# Side-chain replacements in a minibinder against an ISAs1 family transposase

The target is an ISAs1 family transposase from Enterobacteriaceae, possibly a single domain of it. The site of interest is mostly helical, with adjoining loops, and mixes hydrophobic and polar side chains.

Target sequence: MELKKLMEHISIIPDYRQTWKVEHKLSDILLLTICAVISGAEGWEDIEDFGETHLDFLKQYSDFENGIPVHDTIARVVSCISPAKFHECFINLMRDCHSSDDKDV

Starting minibinder, 77 residues: QRFFNRRNAKFLLFRLKLLVSMAQAEGGFSDEDLEVFERLVEQAMRFLGMSYDEALDFFERDEPEVVRAYRRWRRRQ

In silico complex, binder last:
């Protein structure tokens, strides 16, 4: 999976929150959550722990200006994302990656 | 116990959507995908207090295709 292409697809998902009040961008939370789950996270706390452990890696692809959100924030924000919009974004990402790197892993 | 279940249920449904999205992009459910789904069923039983049949019904509401594939796979085991 090409994380730059993932970030392009994630970035089109509208952030429903009032941006002037949020500490963590939606794109940061989604990147963190997807990477953590692919790496074996089994709960919202595991996603927070993954983020704290791999922050330097994640910062290569997104801002994380205020670091890693606490797990309650991750759960609340991710639970509000439209499942259909998320699915469409992910399918388009995999289609793009399929044309360029399926032979690698 | 009941109140934490909403957050755990939403996490399991997110994992379900990710699993199904990856499998659809690959053309279907592999044995590995169905082993991952079996872990989701076990986690629903453990973290949400569901019976096996309740866990399958829970996931089937959102993603009936993986549950059908899983039932076929289990019959082969």
């Amino acid at each position: 999976m090409e994380l730059k292409k993932l970030m392009e697809h994630i970035s089109i998902i509208p952030d429903y929150r009032q941006t002037w009040k949020v500490e963590h961008k939606l794109s940061d939370i989604l990147l963190l959550t997807i990477c953590a789950v692919i790496s074996g996270a089994e709960g919202w706390e595991d996603i927070e722990d993954f983020g704290e452990t791999h922050l330097d890696f994640l910062k290569q692809y997104s801002d994380f200006e205020n670091g890693i959100p606490v797990h309650d924030t991750i759960a609340r924000v991710v639970s509000c994302i439209s499942p259909a919009k998320f699915h469409e974004c992910f399918i388009n990402l995999m289609r793009d990656c399929h044309s360029s790197d399926d032979k690698d892993v | 116990q009941r109140f934490f279940n909403r957050r755990n249920a939403k996490f399991l449904l997110f994992r379900l959507k990710l699993l199904v999205s990856m499998a659809q992009a690959e053309g279907g459910f592999s044995d590995e995908d169905l082993e991952v789904f079996e872990r989701l069923v076990e986690q629903a039983m453990r973290f949400l207090g569901m019976s096996y049949d309740e866990a399958l019904d829970f996931f089937e509401r959102d993603e009936p295709e993986v549950v059908r594939a899983y039932r076929r796979w289990r019959r082969r085991q």

All structures and effects described here are predictions from a structural model, plausible but untested by experiment. Each variant is made from the current lead and compared with it. Initially that is the starting design, which the model cannot place reliably on the target.

## Arg7 to Thr

Replacing Arg7 with Thr, in the binder's first helix, is predicted to diminish binding. Neither design docks convincingly, so contacts cannot explain the result. Threonine removes a positive charge and favors helices less, and either could matter.

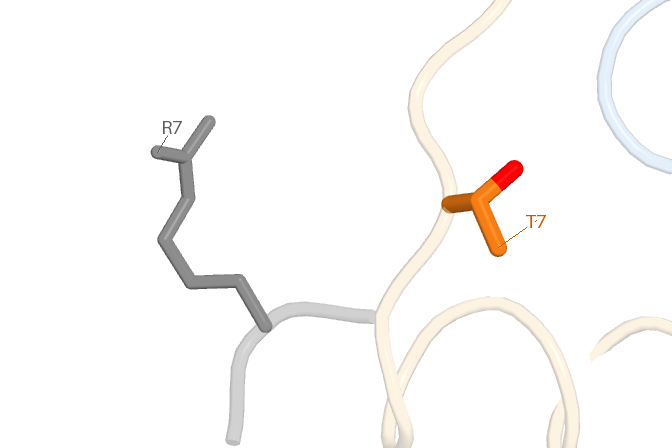
Binder Arg7 to Thr, with the old binder laid onto the new pose, the old side chain gray and the new one orange; target residues, otherwise blue, are too distant to draw. The close-ups each come from a single predicted structure, whose polar contacts are dashed; some don't hold up in repeat predictions, and the text doesn't count them.

## Phe11 to Asp

Phe11 to Asp, one turn along the binder helix, is inferior by the score. The pose remains uncertain, but trading an aromatic ring for a small carboxylate may remove useful hydrophobic surface.

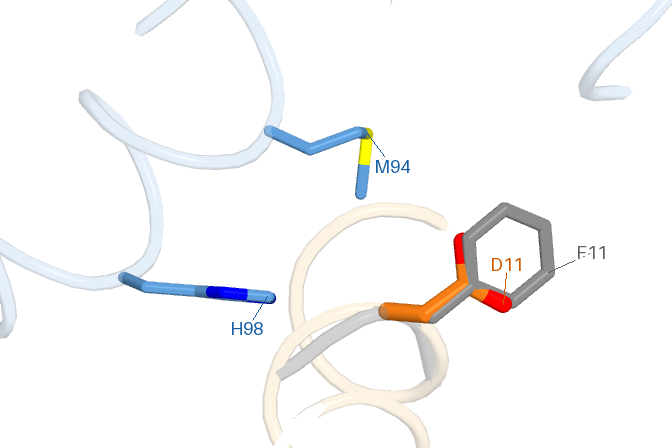
Binder Phe11 to Asp, with the old binder superposed on the new pose and target Met94 and His98 drawn.

## Phe11 to Met

With binder Phe11 changed to Met, predicted binding is reduced. No dependable interface emerges. Since methionine is also nonpolar, hydrophobicity alone seems insufficient here.

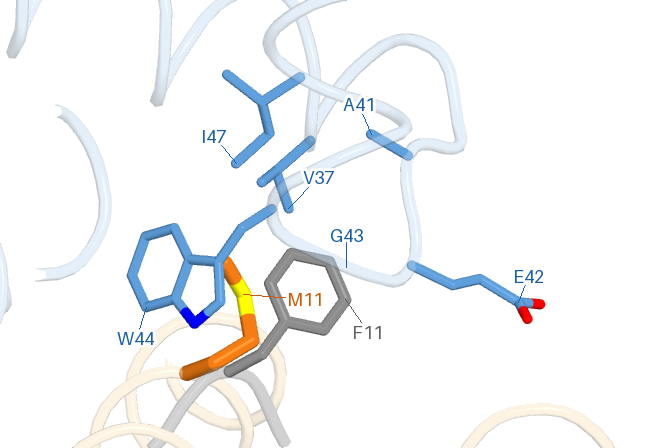
Binder Phe11 to Met beside target Val37, Trp44 and Ile47.

## Phe11 to Trp

The binder replacement Phe11 to Trp is predicted to be deleterious. Aromatic character is retained, so ring size or shape may matter, although the placement is too uncertain to identify a clash.

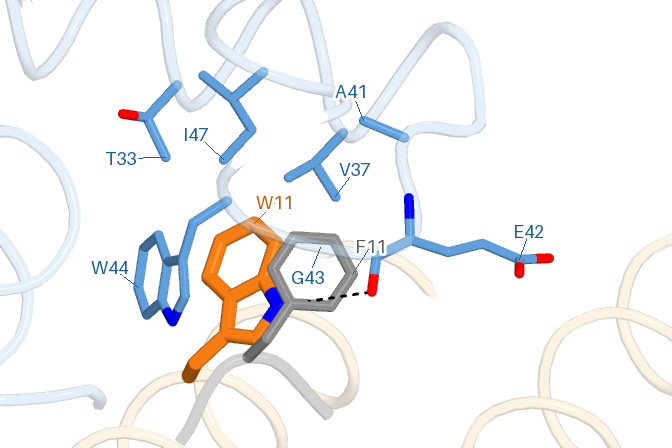
Binder Phe11 to Trp with target Thr33, Val37, Trp44 and Ile47.

## Arg7 to Ile

Changing binder Arg7 to Ile is predicted to diminish binding, and the docking stays unresolved. Like threonine, isoleucine is uncharged and branches close to the backbone, so the two may share a drawback.

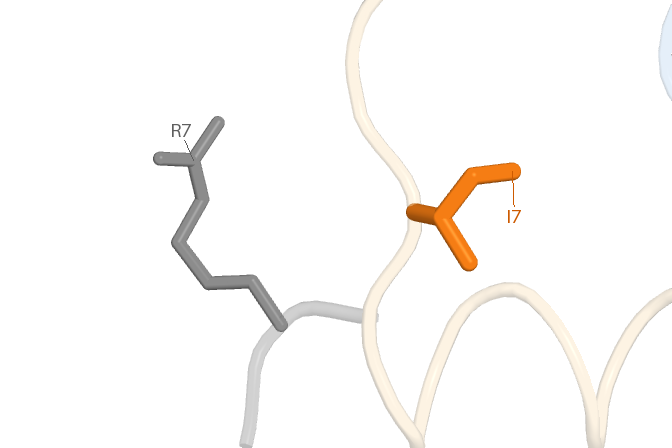
Binder Arg7 to Ile, with the old binder laid onto the new pose and no target residue near enough to draw.

## Leu12 to His

Leu12 to His, also in the binder's first helix, is inferior by the score. A polar ring might disturb packing within the binder or against the target; without a trustworthy pose, we cannot tell.

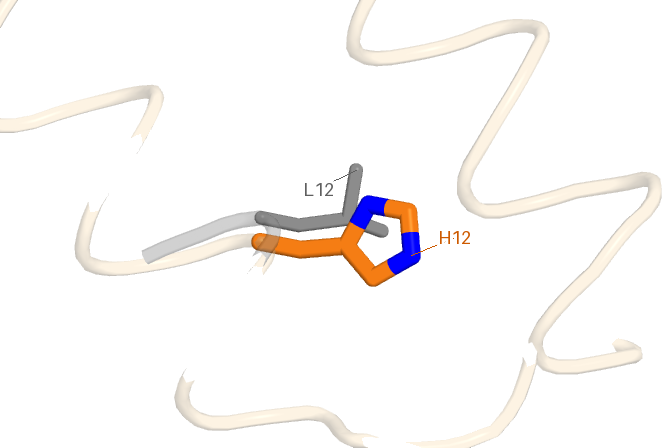
Binder Leu12 to His, with the old binder overlaid on the new pose and no target residue in drawing range.

## Phe14 to Ser

Predicted binding is reduced when Phe14 of the same binder helix becomes Ser. There are no reliable contacts to compare, but the loss of nonpolar bulk is a plausible cause.

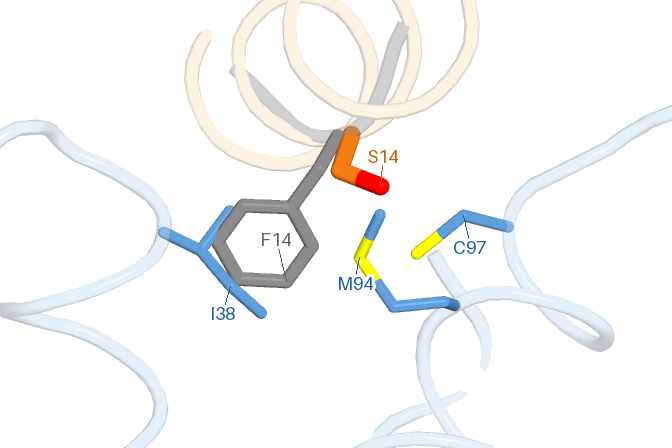
Binder Phe14 to Ser, with the old binder superposed on the new pose near target Ile38, Met94 and Cys97.

## Arg7 to Val

Binder Arg7 to Val is predicted to be deleterious, again without a settled pose. Threonine, isoleucine and valine all sacrifice length and charge while adding beta branching, so these possible causes cannot be separated.

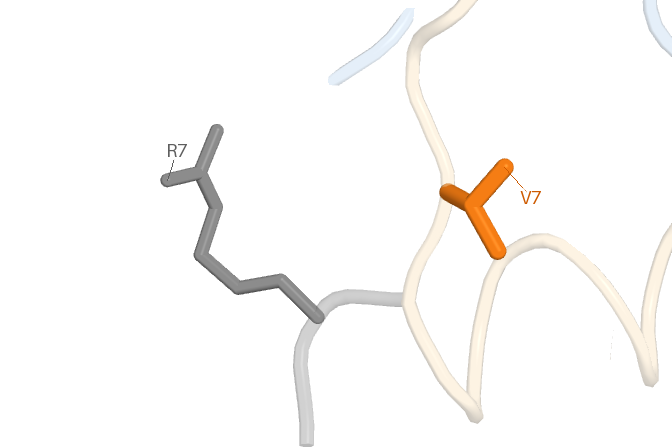
Binder Arg7 to Val, with the old binder laid onto the new pose and the target too far away to draw.

## Leu18 to Val

Leu18 to Val, further along the binder's first helix, is predicted to be roughly neutral and is not kept. A smaller hydrophobic residue appears tolerated, though that is weak evidence when neither design has a defined interface.

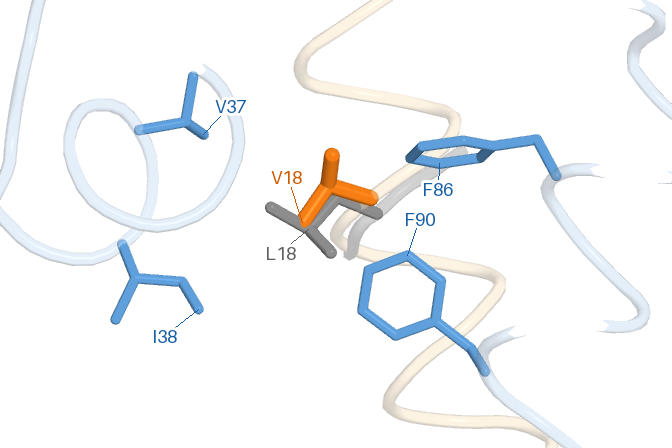
Binder Leu18 to Val with target Val37, Ile38, Phe86 and Phe90.

## Gln43 to Ile

In the binder's second helix, Gln43 to Ile is inferior by the score. The side chain can no longer hydrogen-bond, but the modelled complex is too uncertain to show whether that is the reason.

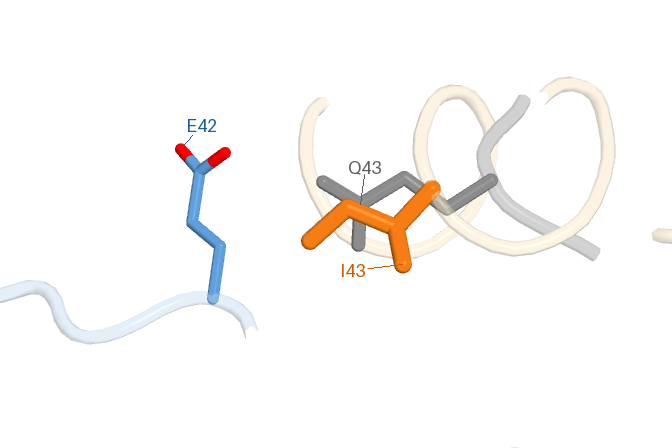
Binder Gln43 to Ile near target Glu42.

## Gln24 to Asp

Gln24 to Asp, in the binder's first helix, leaves predicted binding essentially unchanged. This variant does take a defined pose, with the aspartate resting against target His87 and hydrogen-bonding to it. The contact brings no clear overall advantage, and the starting design remains the current lead.

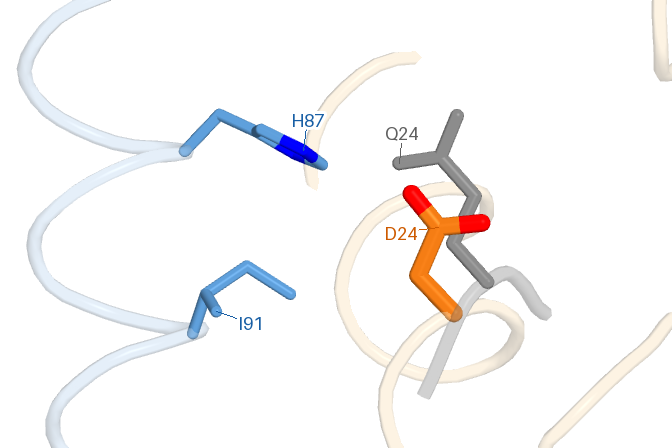
Binder Gln24 to Asp beside target His87 and Ile91.

## Phe14 to Glu

Binder Phe14 to Glu is predicted to diminish binding. The model finds no convincing placement, but together with the serine result, this suggests that position 14 prefers a nonpolar side chain.

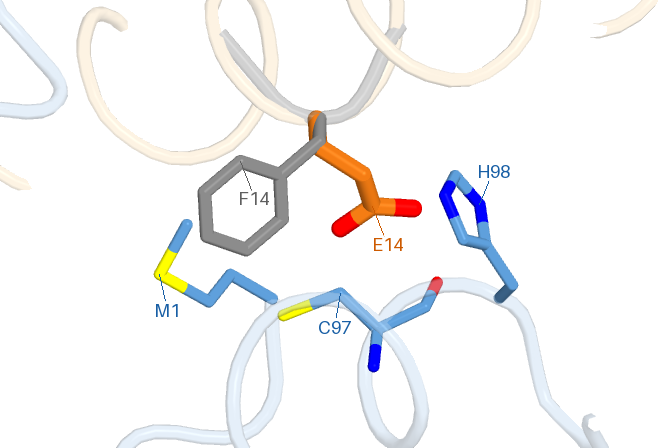
Binder Phe14 to Glu, with the old binder overlaid on the new pose and target Met1, Cys97 and His98 drawn.

## Lys17 to Arg

Lys17 to Arg, in the binder's first helix, is predicted to boost binding greatly. Where the lysine design had no definite position, this one docks with Arg17 against target Pro83 and Phe86.

Both side chains are positive, so net charge does not explain the difference. Arginine reaches further and ends in a flat guanidinium group, which probably suits proline and phenylalanine rings better than lysine's compact amine. This variant becomes the current lead.

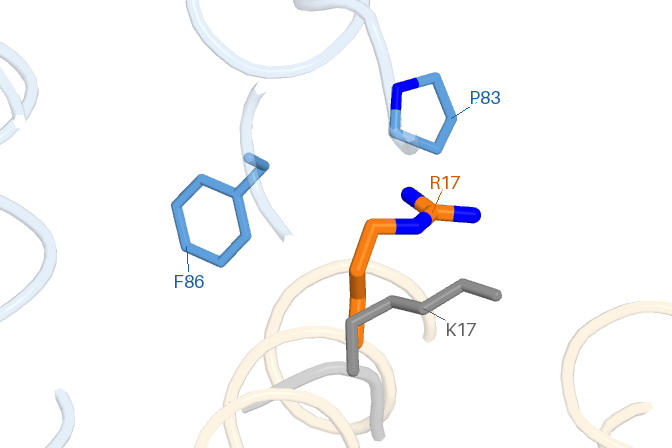
Binder Lys17 to Arg with target Pro83 and Phe86.

## Phe14 to Leu, Gln24 to Phe and Phe47 to Arg

Together, the binder replacements Phe14 to Leu, Gln24 to Phe and Phe47 to Arg are far superior by the score. Phe14 lay against target Thr33, Val37, Val78 and Phe86; leucine keeps these partners and adds target Trp44, consistent with a hydrophobic position that needs no ring. Gln24 only grazed target His87, as Phe47 in the second helix did target Glu42, and neither successor makes a lasting contact.

Elsewhere, binder Arg17 gains a hydrogen bond to the backbone of target Ile81. Binder Arg15 and Ala25 leave target Val37 and Met94, respectively, and binder Gln43 loses its hydrogen bond to target Glu42. Leucine may help the helix seat better, but no variant isolates its contribution. All three replacements are carried forward.

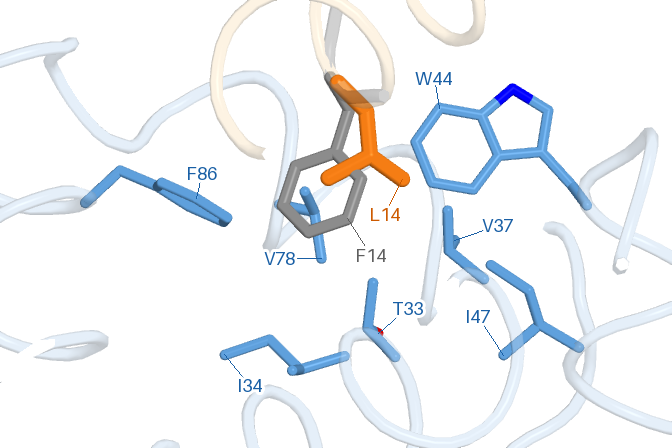
Binder Phe14 to Leu among target Thr33, Val37, Trp44, Val78 and Phe86.

## Leu18 to Arg

Predicted binding is sharply reduced by binder Leu18 to Arg. In the current lead, leucine nestles against target Val37 and Phe90; with arginine, the binder no longer docks reliably. This nonpolar patch probably cannot accommodate a long, charged side chain, which fits the earlier tolerance of valine.

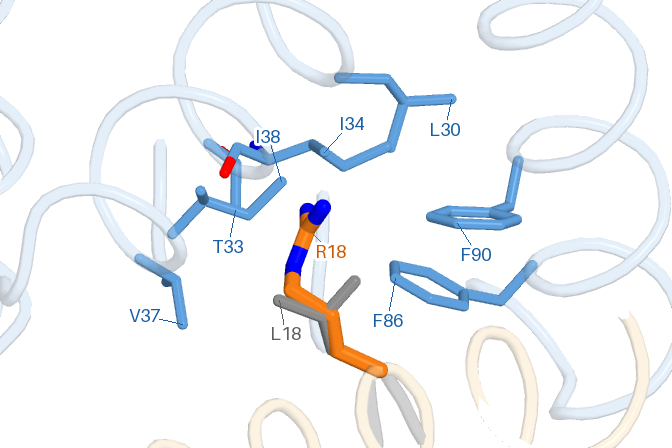
Binder Leu18 to Arg, with the variant laid onto the earlier pose near target Ile34, Val37, Phe86 and Phe90.

## Phe11 to Leu

Binder Phe11 to Leu is predicted to be strongly deleterious. The phenyl ring spans target Val37, the Ala41–Glu42–Gly43 loop, Trp44 and Ile47, whereas leucine reaches only Gly43, Trp44 and Ile47.

The pose also shifts. Binder Arg7 gives up its packing with target Trp44 and its hydrogen bond to target His71, moving against target Ala75 and Arg76. Binder Arg15 regains target Val37, while binder Leu14 loses target Thr33. Given the aspartate, methionine and tryptophan results, this surface appears to select for phenylalanine's particular size and flatness.

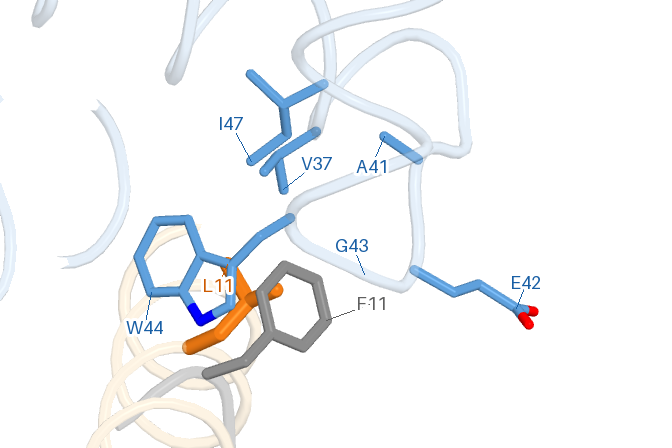
Binder Phe11 to Leu with target Val37, Ala41, Glu42, Gly43, Trp44 and Ile47.

## Arg17 to Gln

Changing binder Arg17 to Gln is predicted to diminish binding substantially. Glutamine still touches target Pro83 and Phe86, but the hydrogen bond to the target's Ile81 backbone disappears, and binder Leu14 loses target Thr33 and Val37.

New contacts do not compensate: binder Leu18 meets target Phe86, binder Ala25 meets target Met94, and binder Arg47 hydrogen-bonds to the target's Glu42 backbone. With lysine also inferior, arginine's reach and guanidinium group seem important for holding the helix in place.

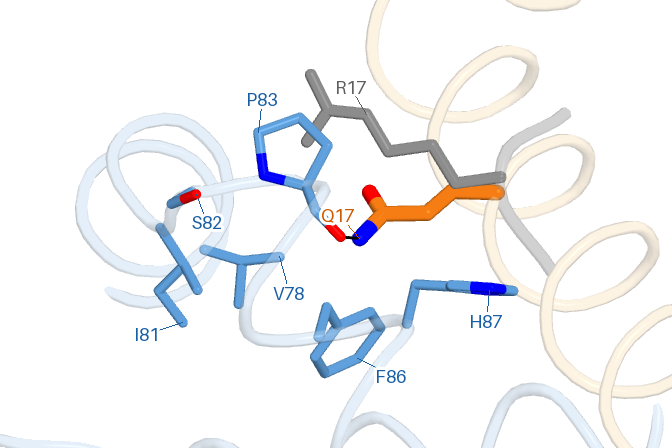
Binder Arg17 to Gln near target Ile81, Ser82, Pro83 and Phe86.

## Lys10 to Glu

Lys10 to Glu, in the binder's first helix, is predicted to be beneficial. Lysine simply rested against target Ser79; glutamate keeps that contact and adds a hydrogen bond. A carboxylate is a good acceptor for a serine hydroxyl, which plausibly explains the gain.

Nearby, binder Arg7 picks up target Ala75 and loses its hydrogen bond to target His71, while binder Leu14 parts from target Val78. This variant becomes the current lead.

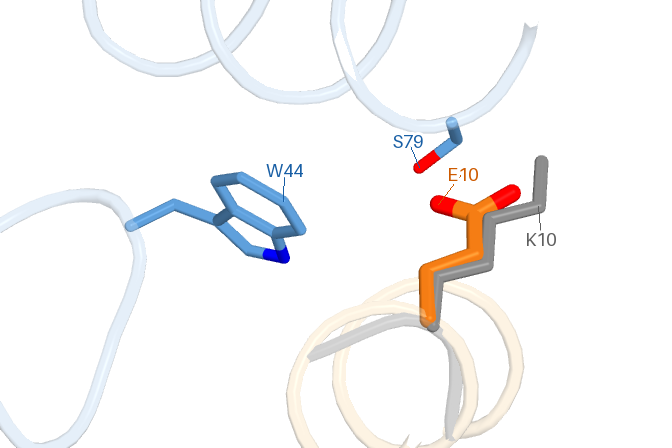
Binder Lys10 to Glu with target Trp44 and Ser79.

## Phe11 to Tyr, Arg17 to Lys and Ser21 to Leu

Combining binder Phe11 to Tyr, Arg17 to Lys and Ser21 to Leu gives a variant that is far inferior by the score. It adopts a different pose, in which Tyr11 makes no persistent contact, abandoning phenylalanine's broad footprint around target Trp44. Lys17 leaves arginine's site at target Ile81, Pro83 and Phe86 to lie against target Glu42 and hydrogen-bond to the backbone there and at Ala41.

Binder Ser21, in the first helix, hydrogen-bonded to target His87 and touched Phe90, whereas leucine finds no stable partner. The earlier comparison at position 17 makes lysine a suspect, but any of the three replacements could contribute. None is kept.

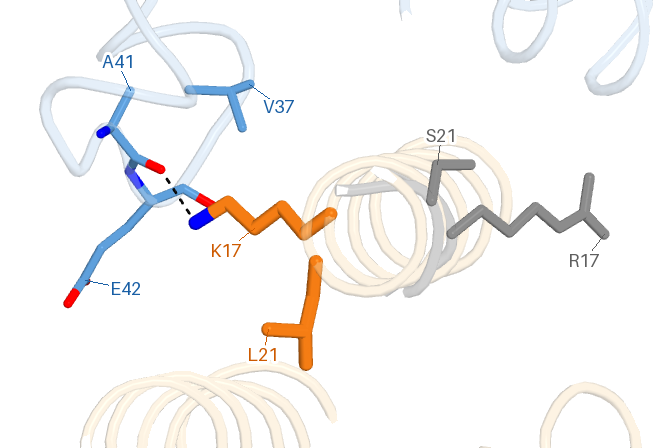
Binder Arg17 to Lys and Ser21 to Leu, with the old binder laid onto the new pose near target Val37, Ala41 and Glu42.

## The resulting design and what the target favors

The best design is the Lys10 to Glu variant, which also carries Phe14 to Leu, Lys17 to Arg, Gln24 to Phe and Phe47 to Arg. Its predicted binding is greatly improved over the start, and its interface is modelled with confidence.

Final sequence: QRFFNRRNAEFLLLRLRLLVSMAFAEGGFSDEDLEVFERLVEQAMRRLGMSYDEALDFFERDEPEVVRAYRRWRRRQ

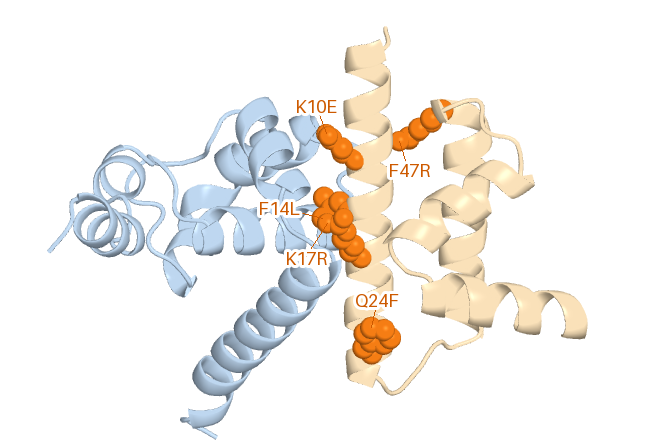
The whole final complex, with the target pale blue, the binder pale orange and side chains that differ from the start as orange spheres.

The predictions favor a binder that lays a hydrophobic stripe of one helix along the target. Binder position 11 prefers phenylalanine, covering the target's Ala41–Gly43 loop, Val37, Trp44 and Ile47. Leucine suits position 14, against target Thr33, Trp44 and Phe86, and position 18, against target Ile34, Val37 and Phe90.

Beside that stripe, the model favors specific polar partners. Binder Arg17 lies on target Pro83 and Phe86 while bonding to the Ile81 backbone, and binder Glu10 bonds to target Ser79. Binder Arg7 forms a salt bridge with target Asp72 and a backbone hydrogen bond with target Trp44. Binder Val20, Ser21, Met22 and the loop residue Glu63 complete the interface around target His87 and Phe90, though none is tested alone. Binder Phe24 and Arg47 hold no lasting contact, and their individual value is unknown.

The predictions argue against polar residues at binder position 14, arginine at 18, beta-branched residues at 7, and even conservative substitutes for Phe11 or Arg17.